How can a small protein cover a patch of greasy side chains while also accommodating the charged groups around it? That is the problem posed by this largely helical site on an RNA polymerase ECF-type sigma factor from Paenibacillus.

Target sequence: MDLSEKAELARKGDKQAFVSLIHTIQKSLYVIARSIVKNNEDSADAMQETITKAFTSIHTLKEPAYFKTWIIRILINECNQMNRKKKRVSLLPYDLRKTSYQDEYEQVELFEVIDELDEQLQTIVTLFYIEDMAIKDISKVLEISEGTVKSRLFRARKLLSELMLGEGEDKYELS

Starting minibinder, 75 residues: MREMLEFLSKRFRLYVKEDFDALFKLIFAIRRLIKSKPNVTAEEVISLIEKYIKNPEERKELIKVFKEEWKRYEQ

Modelled complex:
Amino acid sequence: MDLSEKAELARKGDKQAFVSLIHTIQKSLYVIARSIVKNNEDSADAMQETITKAFTSIHTLKEPAYFKTWIIRILINECNQMNRKKKRVSLLPYDLRKTSYQDEYEQVELFEVIDELDEQLQTIVTLFYIEDMAIKDISKVLEISEGTVKSRLFRARKLLSELMLGEGEDKYELS
Amino acid sequence: MREMLEFLSKRFRLYVKEDFDALFKLIFAIRRLIKSKPNVTAEEVISLIEKYIKNPEERKELIKVFKEEWKRYEQ
């Protein structure tokens, strides 16, 4: 049963279909949340709030085929809301942040290159290169123009090329 | 195994000349594959190369280089 078929059942109130639907996409949601909020704890919190909101509002989903884009938009809104709250709060103790940070990178090592990009580029790279999302859908979920998506991807592509060749002369010369 | 595949994915930069989007999607897909399980097969990596590299000559070259490195690794 594909994602759209599960979304149709969940939209009609099938709770088992909803649970199955979330299990199918939860890894993608975690990866996207991590690109925005930068740690496992906040990602899990955003994920839980997203699932709760999705459960109560899936009946409003007009087209089951748009489920992935629809829930990603909810997730991004939750992540952005969390980031706004953190800007108002004093910095966490230094040691607590570093301890959590080490464990998280072992789980999402594929983001090492992405973490070197500036913040605006990390989410775009995650959505486009990791989640294979179309530019038009990225535009919708981030609420930015397709032109902005394309220009950020152009910058990201240049930086990824530099990082793939390495910053040291050893890596560049070996290529 | 994992370190070898990561090295090869970075080396693929040398063979994909025209479609950097496809190259980066391939590299990230390989990294995700390595993270998902400890025993990645050659067929799984070849399937990713076929999925993302649309230029037939680049695809053929990448698969050839990958198979050669895979054989050396397995011996």

Every structure and verdict here comes from computed predictions of the interface, and no affinity is measured.

## Design 1: positions 21 and 24

Q: What do p.Asp21Val and p.Phe24Leu do together in binder helix 2?

A: They are predicted to be severely damaging. Originally, Asp21 hydrogen-bonds to target Tyr129 and pairs with target Arg157, while Phe24 lies against a patch including target Leu160 and Met164. The variant cannot be placed reliably, and neither substitution can be blamed alone.

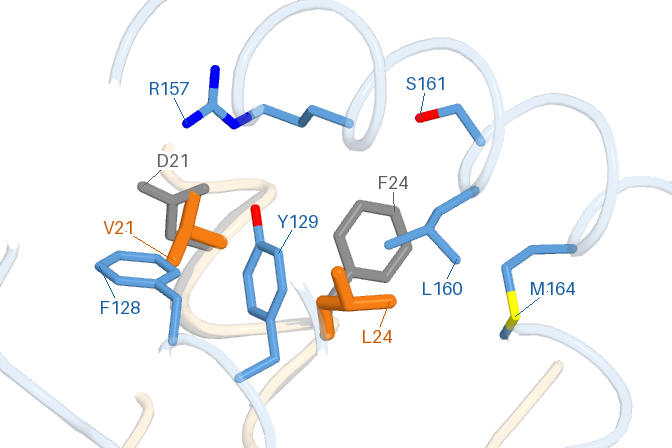
p.Asp21Val and p.Phe24Leu overlaid on the earlier pose, with old side chains gray, new ones orange and target residues, including Tyr129 and Arg157, blue. Dashes in these pictures mark polar contacts in a single prediction; the description keeps to bonds found in a majority of the models.

## Design 2: position 13

Q: How does p.Arg13Leu fare in binder helix 1?

A: It is predicted to bind far more weakly than the start. Arg13 rests against target Leu165, so leucine might seem suitable, yet no dependable binding mode emerges. Arginine's reach or charge may matter.

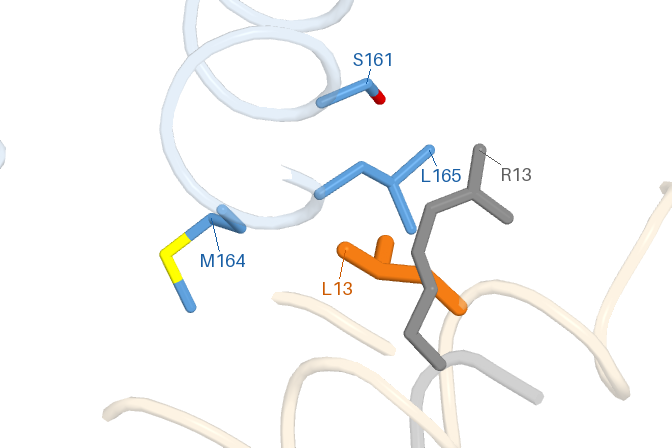
p.Arg13Leu beside target Ser161, Met164 and Leu165.

## Design 3: positions 14 and 25

Q: What follows from p.Leu14Ala in helix 1 with p.Lys25Thr in helix 2?

A: A large predicted loss follows, leaving the binder's placement uncertain. Lys25 lies along target Phe128 and Tyr129 and forms a salt bridge with target Asp132, which short, neutral threonine cannot reproduce. Leu14 has no steady target contact, but its replacement could also contribute.

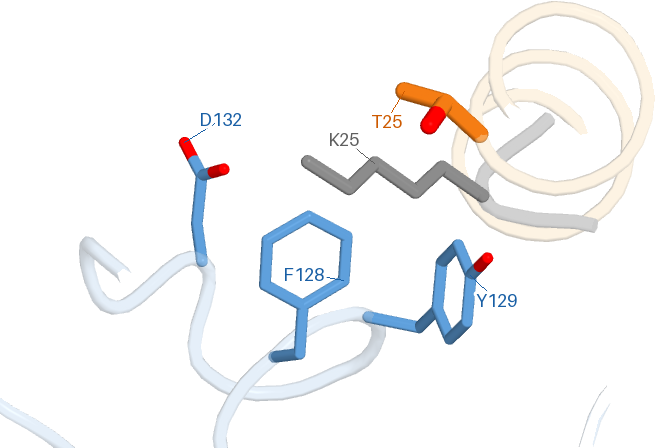
p.Lys25Thr with target Phe128, Tyr129 and Asp132.

## Design 4: position 27

Q: Does exchanging isomers, p.Ile27Leu in helix 2, matter?

A: Yes, it is predicted to boost binding, and this becomes the best design so far. Both side chains touch target Met164, so the contacts do not explain the gain. Leucine branches farther from the backbone and may suit the helix better.

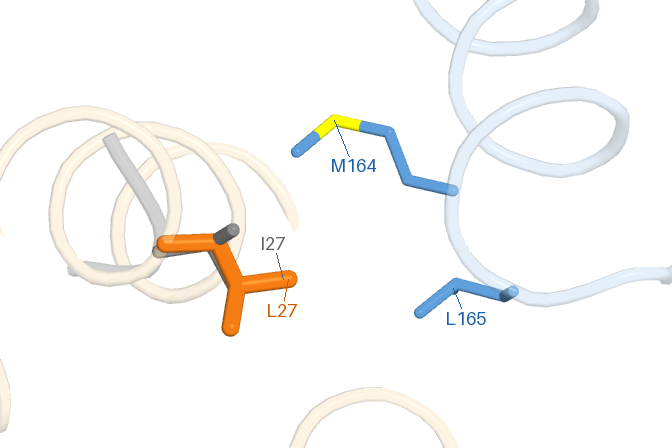
p.Ile27Leu near target Met164 and Leu165.

## Design 5: position 21

Q: With Leu27 carried forward, what does p.Asp21Arg do?

A: It is predicted to diminish binding sharply. Aspartate's negative charge complements target Arg157, whereas arginine would bring like charges together and need more room. The variant has no convincing placement.

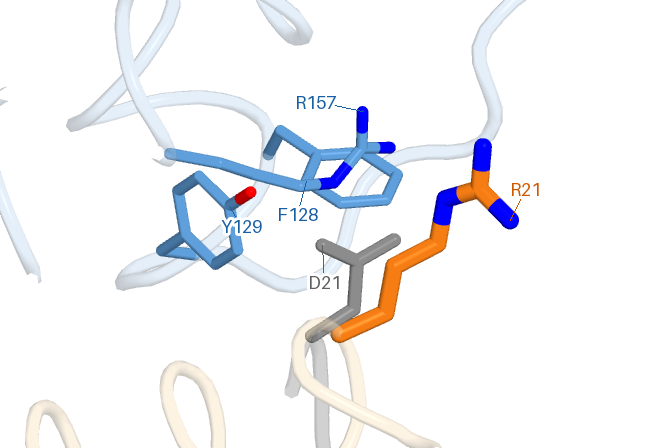
p.Asp21Arg overlaid on the earlier pose, with target Phe128, Tyr129 and Arg157.

## Design 6: position 35

Q: How does p.Lys35Ser in helix 2 compare?

A: It is superior by the score, and Ser35 joins Leu27 in the best design so far. Lys35 forms a salt bridge with target Glu109; serine instead hydrogen-bonds to that residue's backbone and touches target Gln107. Binder Arg31 also gains a bond to the same backbone, and binder Arg2 pairs with target Glu112, although binder Phe28 loses target Ile114. A small polar side chain may let this edge settle closer.

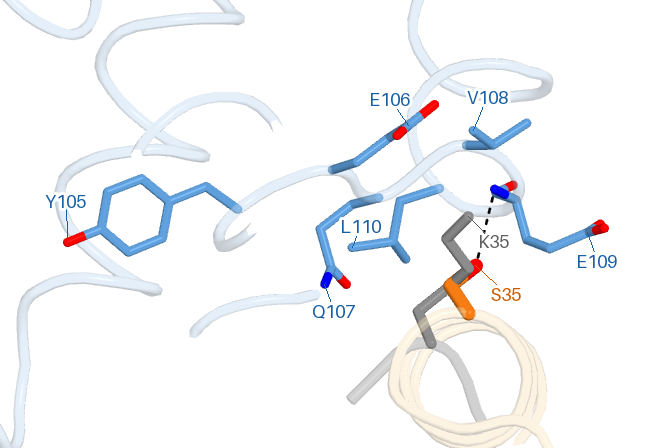
p.Lys35Ser beside target Tyr105 through Leu110.

## Design 7: position 21

Q: What happens when this design receives p.Asp21Trp?

A: The result is far inferior by the score. In a different binding pose, tryptophan meets target Leu110, Ile114, Val125, Tyr129 and Ile130, but aspartate's hydrogen bond and salt bridge are gone. The new hydrophobic contacts apparently do not compensate.

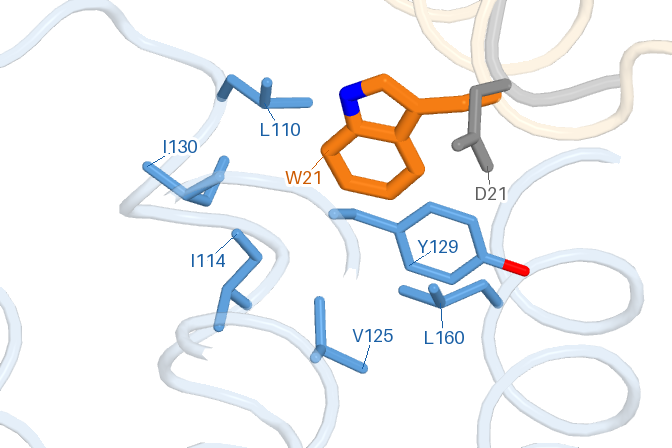
p.Asp21Trp with the old binder overlaid on the new pose, near target Leu110, Val125 and Tyr129.

## Design 8: position 23

Q: What is the effect of p.Leu23Lys in helix 2?

A: Binding is predicted to weaken. Leu23 sits against target Leu165, which the new lysine only grazes. Binder Lys10 also loses that leucine, and binder Arg13 loses its salt bridge to target Glu167. A nonpolar side chain seems the better match at position 23.

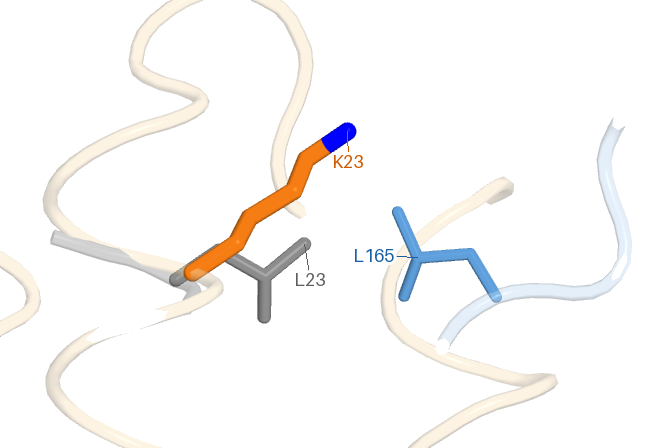
p.Leu23Lys next to target Leu165.

## Design 9: position 21

Q: How does a flexible side chain fare, with p.Asp21Met?

A: It is predicted to be highly damaging, and no trustworthy complex emerges. Methionine can adapt its shape, but lacks the carboxylate that engages target Tyr129 and Arg157.

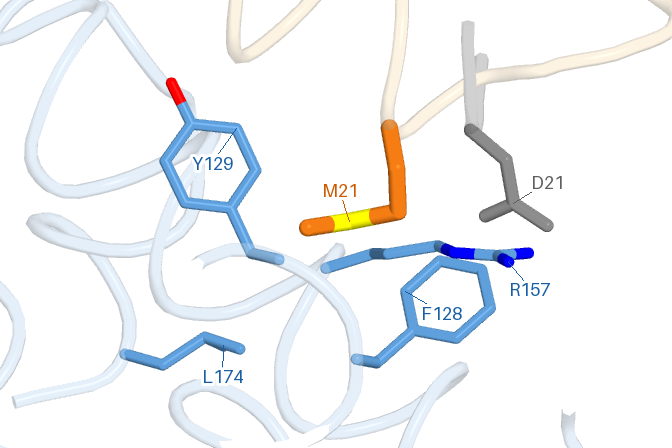
p.Asp21Met with target Phe128, Tyr129, Arg157 and Leu174.

## Design 10: positions 24 and 34

Q: What comes of combining p.Phe24Leu and p.Ile34Leu in helix 2?

A: The pair gives a predicted loss. Phe24 spans target Tyr129, Arg157, Leu160, Ser161, Met164 and Leu165, while leucine retains only Tyr129 and Leu160. Ile34 brushes target Glu109, and Leu34 has no steady partner. Binder Lys10 also loses target Leu165, and binder Arg31 its bond to the target backbone. Removing the broad ring is a plausible cause, though neither substitution is tested alone.

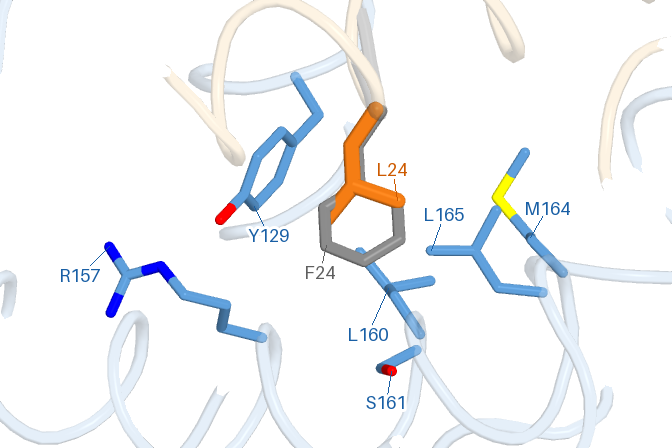
p.Phe24Leu among target Tyr129, Leu160, Met164 and their neighbors.

## Design 11: position 32

Q: Where does p.Arg32Tyr in helix 2 leave the design?

A: About level: it is predicted to be tolerated, but is not carried forward. Arg32 touches target Leu110 and pairs with target Glu131, whereas tyrosine leans on target Lys27. Binder Phe28 regains target Ile114, while binder Arg31 loses a salt bridge to target Glu109. These exchanges may cancel out.

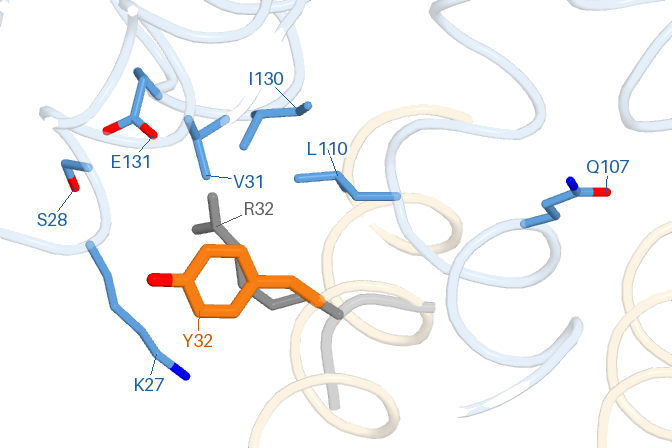
p.Arg32Tyr near target Lys27, Leu110 and Glu131.

## Design 12: position 28

Q: What does p.Phe28Asp do in helix 2?

A: It brings a large predicted loss, with no reliable docking. Phe28 occupies a hydrophobic hollow lined by target Leu110, Val113, Val125, Tyr129, Ile130, Leu160 and Met164. Aspartate would probably leave space unfilled and pay heavily for removing its charge from water.

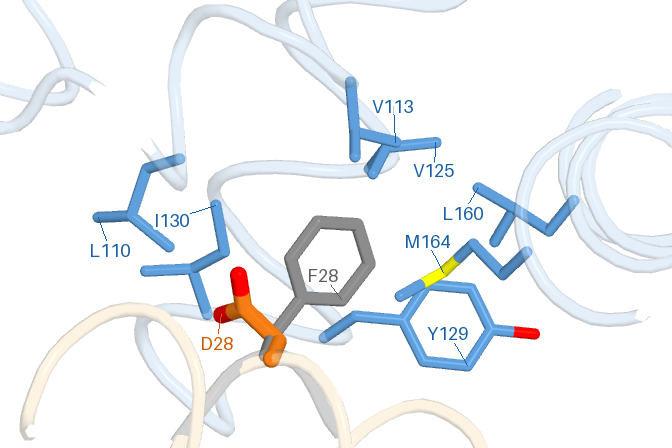
p.Phe28Asp overlaid on the earlier pose, amid target Val113, Val125, Ile130 and Leu160.

## Design 13: position 18

Q: Does p.Glu18Ile, in a binder loop, make a difference?

A: Yes, it is inferior by the score. Neither residue steadily contacts the target, so direct contacts offer no explanation. Elsewhere the changes are mixed: binder Ser35 gains a hydrogen bond to target Glu109, for example, while binder Arg31 loses its salt bridge there.

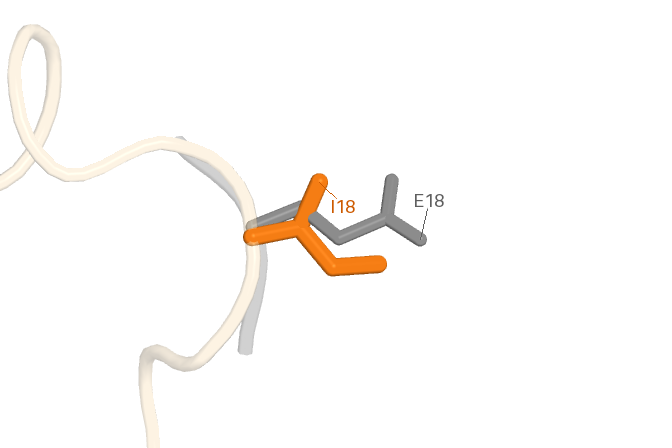
p.Glu18Ile, with no target residue near enough to draw.

## Design 14: position 21

Q: How does a branched side chain fare, with p.Asp21Ile?

A: The design is predicted to bind much more weakly, and its position is unresolved. Isoleucine could in principle lie against target Phe128 and Tyr129, but its side chain offers neither a hydrogen bond nor a charge.

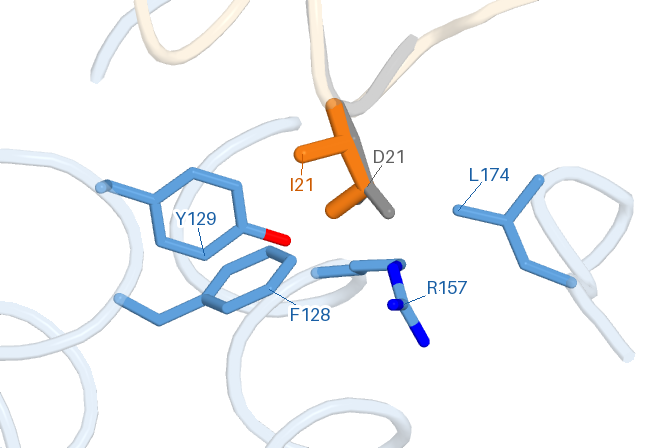
p.Asp21Ile overlaid on the earlier pose, beside target Phe128, Tyr129 and Arg157.

## Design 15: positions 7 and 74

Q: What results from p.Phe7Arg in helix 1 plus p.Glu74Met in helix 4?

A: Together they are predicted to be advantageous, and both enter the best design so far. Neither position has a steady target contact before or after. Elsewhere, target Glu109 gains a contact with binder Leu5 and a hydrogen bond from binder Ser35, but loses its salt bridge with binder Arg31. Binder Arg32 now reaches target Ile130. The benefit appears indirect and cannot be assigned to either substitution.

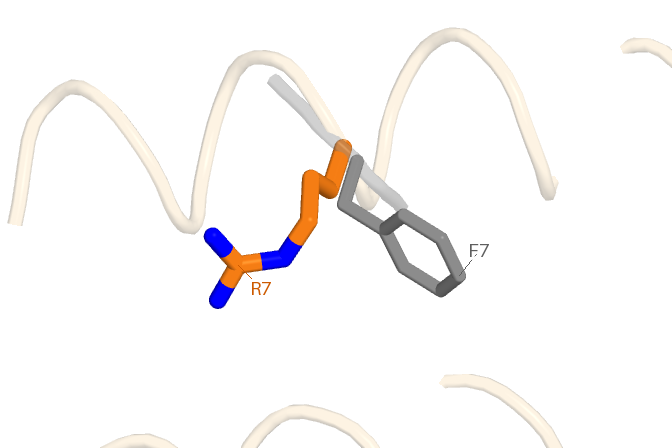
p.Phe7Arg, with no target residue within drawing range.

## Design 16: position 21

Q: On this new background, what does p.Asp21Leu do?

A: It is predicted to diminish binding greatly, leaving no well-defined arrangement. Leucine resembles aspartate in branching and suits helices, which suggests that the missing polar bonds to target Tyr129 and Arg157 matter more than shape.

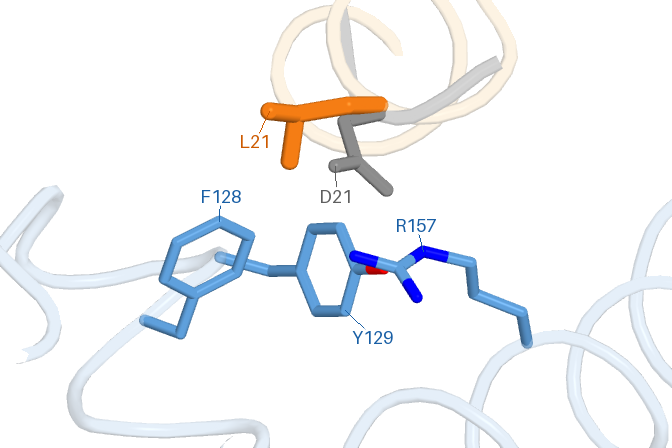
p.Asp21Leu overlaid on the earlier pose, near target Phe128, Tyr129 and Arg157.

## Design 17: positions 21 and 32

Q: How does p.Asp21Trp fare alongside p.Arg32Gln?

A: The combination is far inferior by the score. The binder adopts another pose, with Trp21 against target Val125, Tyr129 and Ile130, and Gln32 just skimming target Glu109. The salt bridges to target Arg157 and Glu131 disappear. Design 7 suggests that tryptophan alone could account for a large loss.

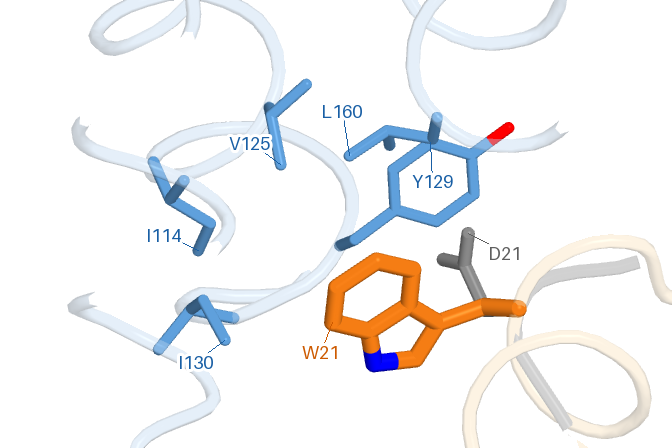
p.Asp21Trp with the old binder overlaid on the new pose, beside target Val125, Tyr129 and Ile130.

## What the predictions favor

Design 15 is the best overall and is predicted to bind far more tightly than the start. It carries p.Phe7Arg, p.Ile27Leu, p.Lys35Ser and p.Glu74Met.

Final sequence: MREMLERLSKRFRLYVKEDFDALFKLLFAIRRLISSKPNVTAEEVISLIEKYIKNPEERKELIKVFKEEWKRYMQ

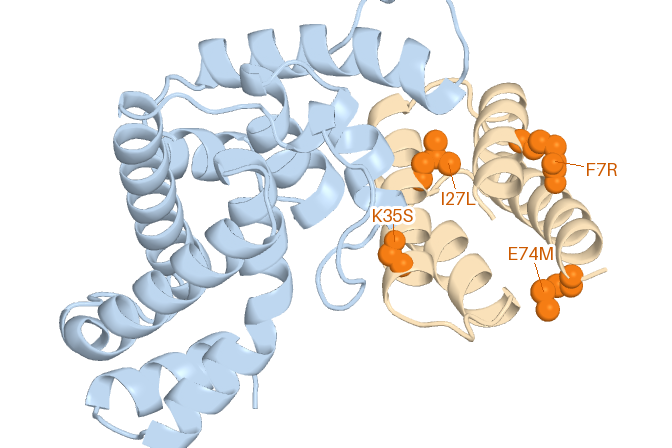
The final complex, with the target pale blue, the binder pale orange and side chains that differ from the start as orange spheres.

The predictions favor a binder whose second helix presents a hydrophobic center: Phe28 in the target's hollow, Phe24 across target Leu160 and Met164, and Leu23 and Leu27 against target Leu165 and Met164, respectively.

Around that center they favor matched polar groups. Binder Asp21 engages target Tyr129 and Arg157, and every design replacing it shows a large predicted loss. Binder Lys25 and Arg13 pair with target Asp132 and Glu167, while binder Arg31 and the small Ser35 hydrogen-bond to the backbone of target Glu109. Position 32 accepts arginine or tyrosine.

The predictions argue against nonpolar or positive residues at binder position 21, lysine at 23, aspartate at 28 and leucine at 13. Positions without steady target contacts also deserve care: isoleucine at 18 is disfavored, while Arg7 and Met74 are favored as a pair.